# Shaping a nanobody against a DUF86 protein

The starting design is a nanobody that rests its CDR loops and part of its framework against a DUF86 domain-containing protein from Bacillota.

Target: MVDIEVIRHRLALLSEYIADLEAEKEIGLKDFLADKRLRRYVERTLHLAVESCIDIASHIISDEGLREPRDNKDIFAVLGEAGYLPEELAKKLMKMAQFRNIIVHDYARLDAEIIWGILKRDHGDLKHFMLTIKKLLGIS

Starting nanobody: DVQLQESGGGLVQAGGSLRLSCAASGSIDSFFAMGWWRQAPGKEREFVARILKTGKIALADSVKGRFTISIDSAENTLALQMNRLKPEDTAVYYCFALSYDEYWGQGTQVTVSS

All structures and binding effects here are computed rather than measured. Numbering runs sequentially along each chain, without an antibody scheme.

The nanobody's F32 lies against the target's Y84–P86 loop, while its Y100 reaches between the helices bearing target L89 and H128. Binder W37, L98, E102 and W104 surround target K135, and binder R50 hydrogen-bonds to the backbone of target L136. Each step alters the best nanobody so far, the incumbent.

## CDR3 and its neighbouring loops

What follows from A to R at position 58, L to I at 98 and S to D at 99? Predicted affinity falls sharply. Of the original residues, only L98 makes substantial contact, with target K135 and L136. The variant cannot be placed reliably, so the cause is unclear.

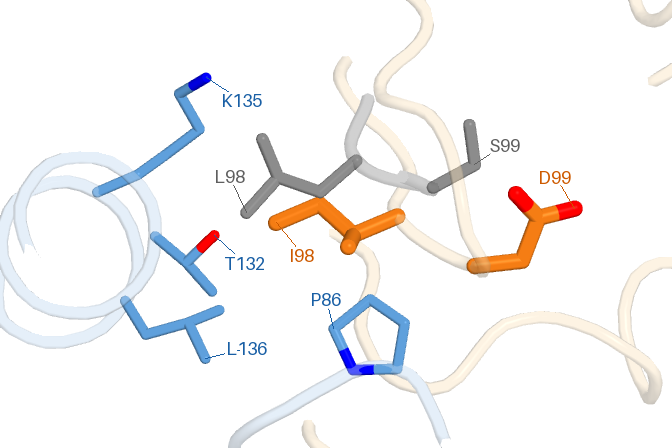
L to I at 98 and S to D at 99 near target P86, K135 and L136, with old side chains gray, new ones orange and target residues blue. These views use one predicted model apiece and draw its polar contacts as dashes; the text follows the consensus of the predictions, so the two can differ.

How about T to L at position 54, L to M at 98 and Y to H at 100? The set is predicted to be harmful, and no dependable pose emerges. Histidine may be too short for tyrosine's hydrogen bonds to target K92, D125 and H128, though its effect is not isolated.

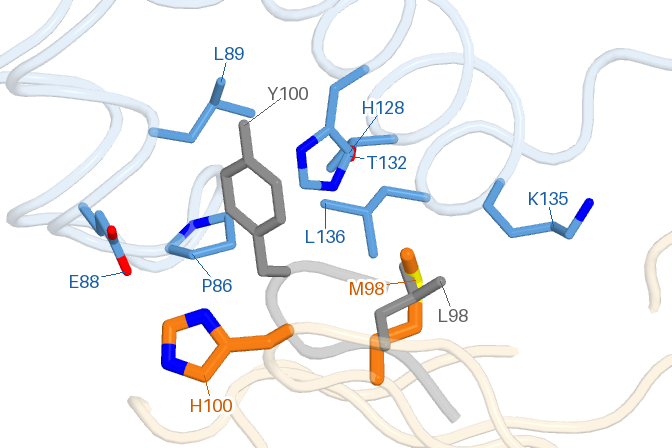
Y to H at 100 and L to M at 98, near target L89, H128 and K135.

And F to L at position 32, L to I at 98 and E to D at 102? Predicted affinity rises, making this the incumbent. L32 keeps target L85 and P86, trading Y84, T132 and L136 for G83. I98 retains its predecessor's partners, and the shorter D102 still forms a salt bridge with target K135. No single substitution can take the credit.

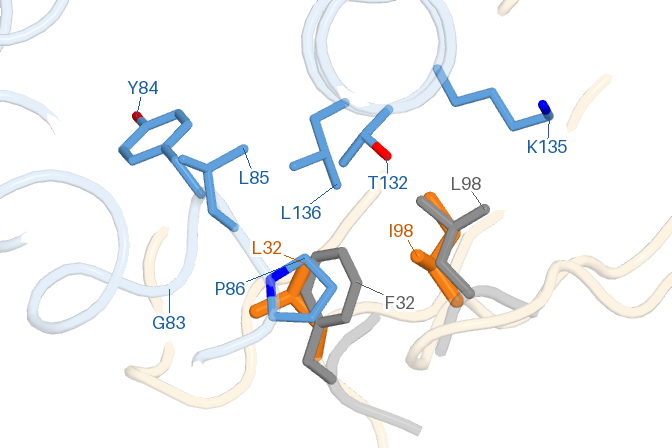
F to L at 32 and L to I at 98, near target G83–P86, K135 and L136.

What comes of A to I at position 33, T to F at 54 and D to W at 102? They are predicted to be very harmful, leaving the binding mode uncertain. All three add bulk and the salt bridge to target K135 becomes impossible; either could matter.

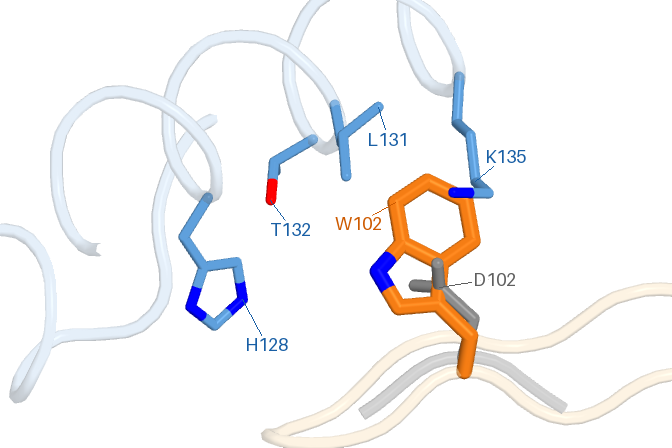
D to W at 102, overlaid on the incumbent's pose near target H128, L131 and K135.

## Around the target's 81–89 stretch

What does T to I at position 54 do alone? Predicted affinity falls. This CDR2 threonine only grazes target E81 and A82, whereas isoleucine settles against A82. A small polar group may suit this edge better than extra packing does.

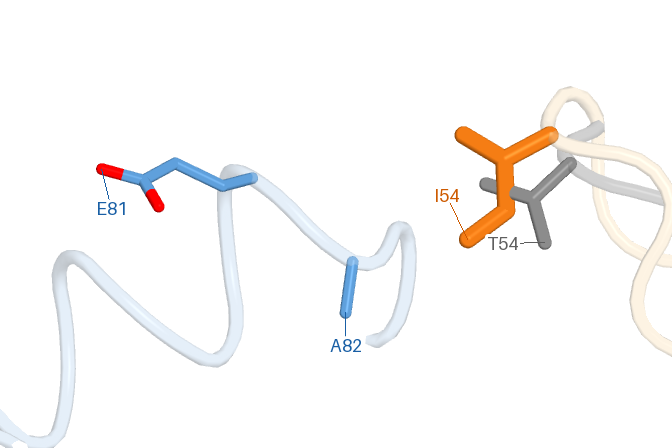
T to I at 54, beside target E81 and A82.

What about reverting L to F at position 32? Predicted affinity drops steeply, with no reliable pose. Leucine fits against target G83, L85 and P86, yet phenylalanine sat on this loop at the start, so the ring's fit probably depends on its surroundings.

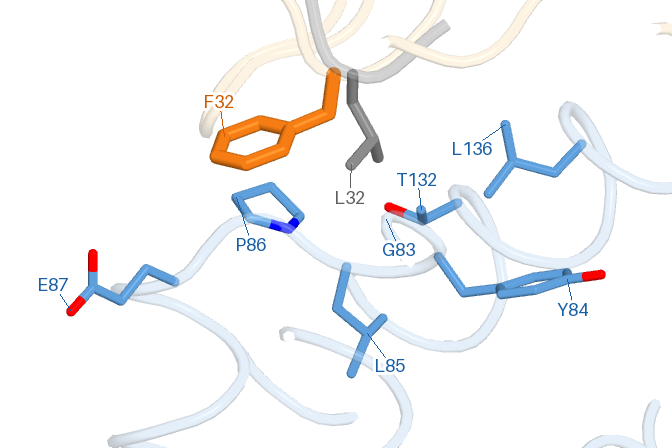
L to F at 32, beside target G83–E87.

How does Y to D at position 100 fare? It is predicted to be harmful. Tyrosine lies against target P86, E88, L89 and H128, while aspartate merely brushes P86 and H128. Lost packing and a negative charge near target E88 are plausible costs.

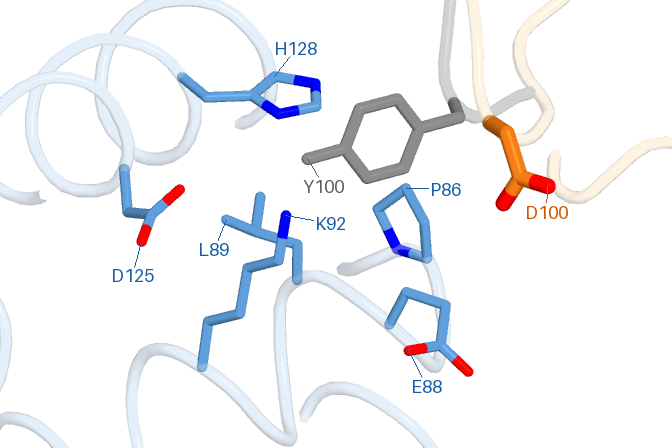
Y to D at 100, among target P86, E88, L89 and H128.

What if L to F at position 32 joins L to I at 52 and I to F at 98? The trio is predicted to be very harmful. The old side chains cover the target's G83–P86 loop, K135 and L136. Two new rings might crowd that surface, but there is no trustworthy pose to check.

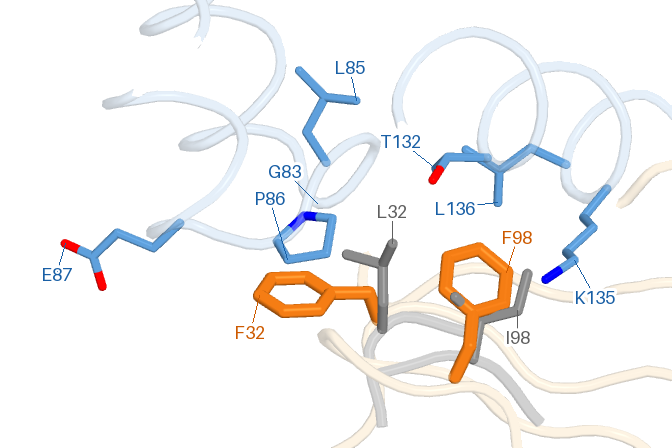
L to F at 32 and I to F at 98, near target L85, P86 and L136.

## The C-terminal helix and its surroundings

Where do R to I at position 50, L to V at 52 and F to W at 96 lead? Predicted affinity plunges, and the placement becomes uncertain. Isoleucine cannot reproduce arginine's hydrogen bond to the backbone of target L136, which may contribute.

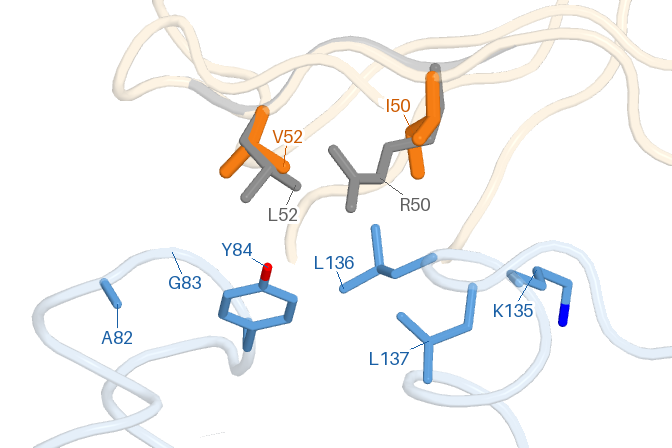
L to V at 52 and R to I at 50, overlaid on the incumbent's pose near target Y84 and L136.

What happens with D to F at position 102? It is predicted to be helpful and is carried forward. Aspartate engages only target K135, whereas phenylalanine spreads across H128, L131, T132 and K135. Covering this helix face, including perhaps the lysine's hydrocarbon stem, apparently outweighs the salt bridge.

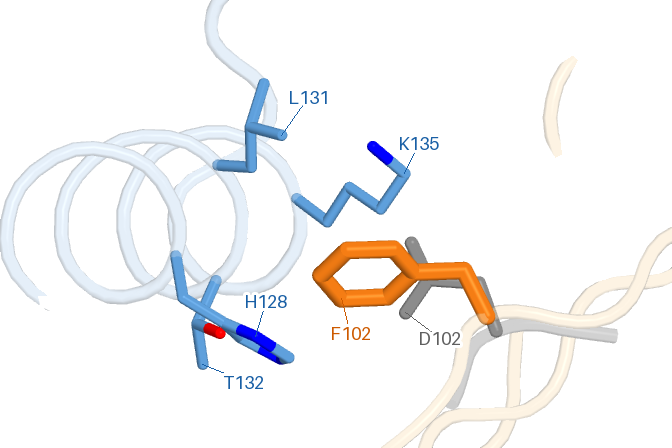
D to F at 102, beside target H128, L131, T132 and K135.

What of L to N at position 32, T to D at 54 and Y to W at 100? Predicted affinity falls sharply, without a credible pose. Asparagine may be too polar for target L85 and P86, and tryptophan lacks the hydroxyl that can bond to target K92.

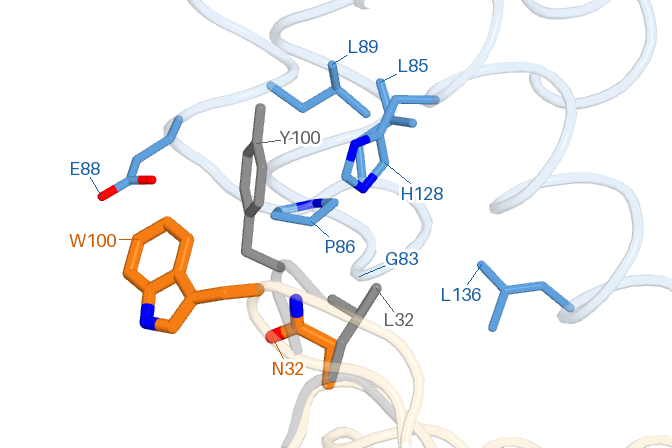
Y to W at 100 and L to N at 32, overlaid on the incumbent's pose near target P86, L89 and H128.

How do L to V at position 52, T to I at 54 and I to L at 98 combine? They are predicted to be harmful. V52 adds target G83 to its contact with Y84, I54 meets target A82, and L98 keeps target L136. Elsewhere, binder K56 loses its salt bridge to target E64, and packing against target L85 and L89 lapses, possibly outweighing the gains.

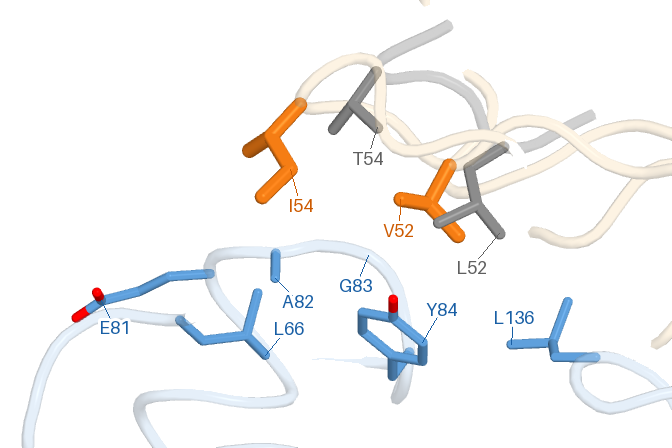
L to V at 52 and T to I at 54, near target A82, G83 and Y84.

And T to R at position 54, F to M at 96 and Y to F at 100? Predicted affinity falls. R54 hardly reaches target E81, while M96 leans on target K135. F100 preserves tyrosine's packing but loses the hydrogen bond to target K92, suggesting that the hydroxyl matters, though the other substitutions may share the blame.

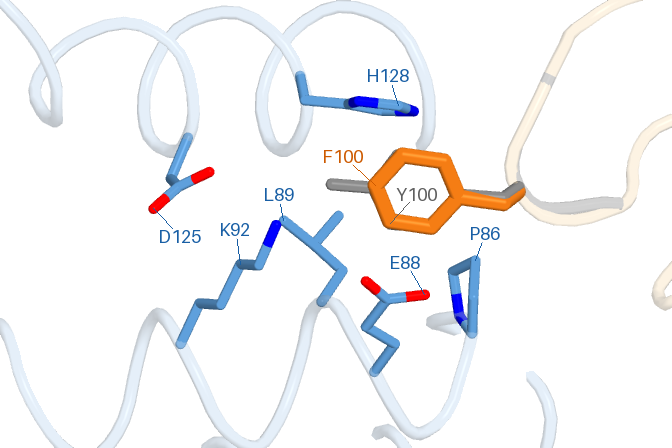
Y to F at 100, among target E88, L89, K92 and H128.

What results from R to L at position 50, F to Y at 96 and F to L at 102? The combination is predicted to be very harmful and yields no convincing pose. It removes both the side chain bonding to target L136 and the ring covering the helix, either a plausible cause.

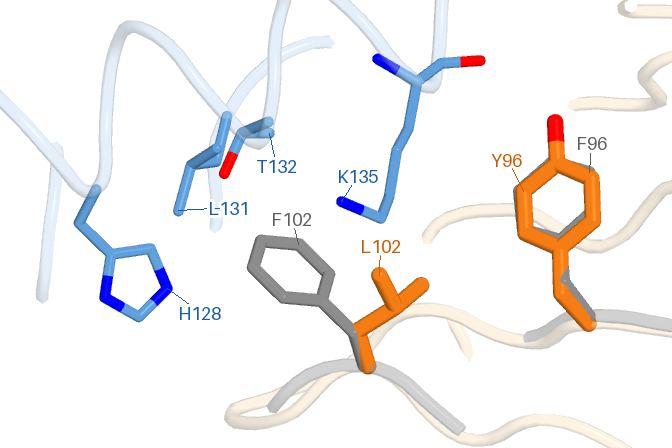
F to L at 102 and F to Y at 96, overlaid on the incumbent's pose near target L131, T132 and K135.

## Between the target's loop and helices

What about L to F at position 32, A to L at 33 and A to R at 58? Predicted affinity rises, and all three enter the incumbent. F32 covers target Y84, L85 and P86. Where the alanines offered little, L33 reaches target K135 and R58 meets target L137. Binder K56 swaps its salt bridge for a hydrogen bond to target Y84. Since F32 and R58 each appeared in losing variants, their value seems to depend on context.

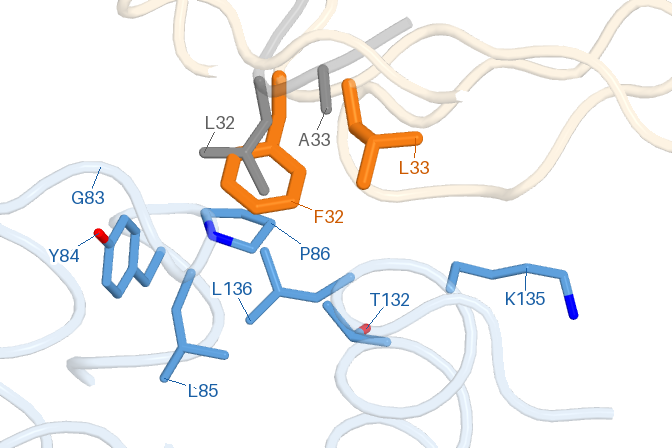
L to F at 32 and A to L at 33, near target Y84–P86 and K135.

How does Y to R at position 100 turn out? Predicted affinity falls steeply. Arginine only skims target H128, giving up tyrosine's packing against E88 and L89 and its hydrogen bonds to K92 and H128. A flexible cation seems a poor replacement for the ring, despite acidic target residues nearby.

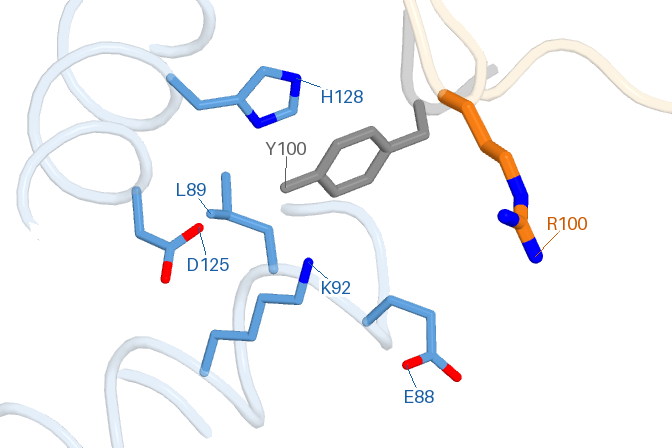
Y to R at 100, among target E88, K92, D125 and H128.

## The whole interface

The best design combines L33, R58, I98 and F102 with the restored F32, and its predicted affinity is far above the start's.

Final nanobody: DVQLQESGGGLVQAGGSLRLSCAASGSIDSFFLMGWWRQAPGKEREFVARILKTGKIRLADSVKGRFTISIDSAENTLALQMNRLKPEDTAVYYCFAISYDFYWGQGTQVTVSS

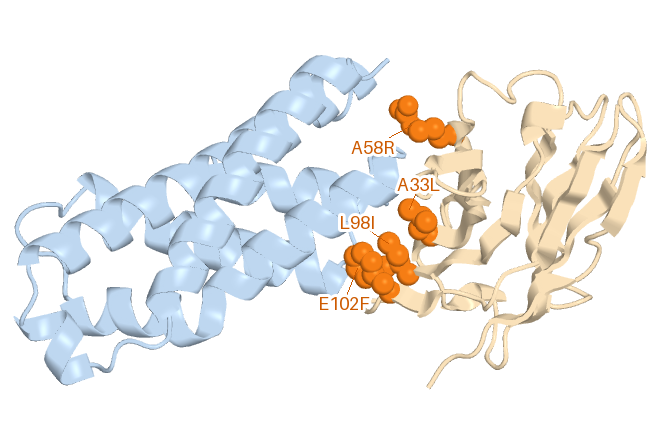
The final complex, with the target pale blue, the binder pale orange and side chains that differ from the start as orange spheres.

The predictions favor two aromatic anchors in CDR3: tyrosine at 100, packing between helices and bonding to target K92, and phenylalanine at 102, lying along the H128–K135 helix face. They also favor hydrophobic side chains around target K135, supplied by binder L33, W37, F96, I98 and W104. Position 32 suits a hydrophobic residue against the target's loop, with leucine or phenylalanine preferred according to the rest of the binder. Binder R50 looks worth keeping for its bond to target L136, although it is never changed alone.

The predictions argue against charged residues at position 100 and larger hydrophobic ones at 54, where added contact does not bring higher predicted affinity.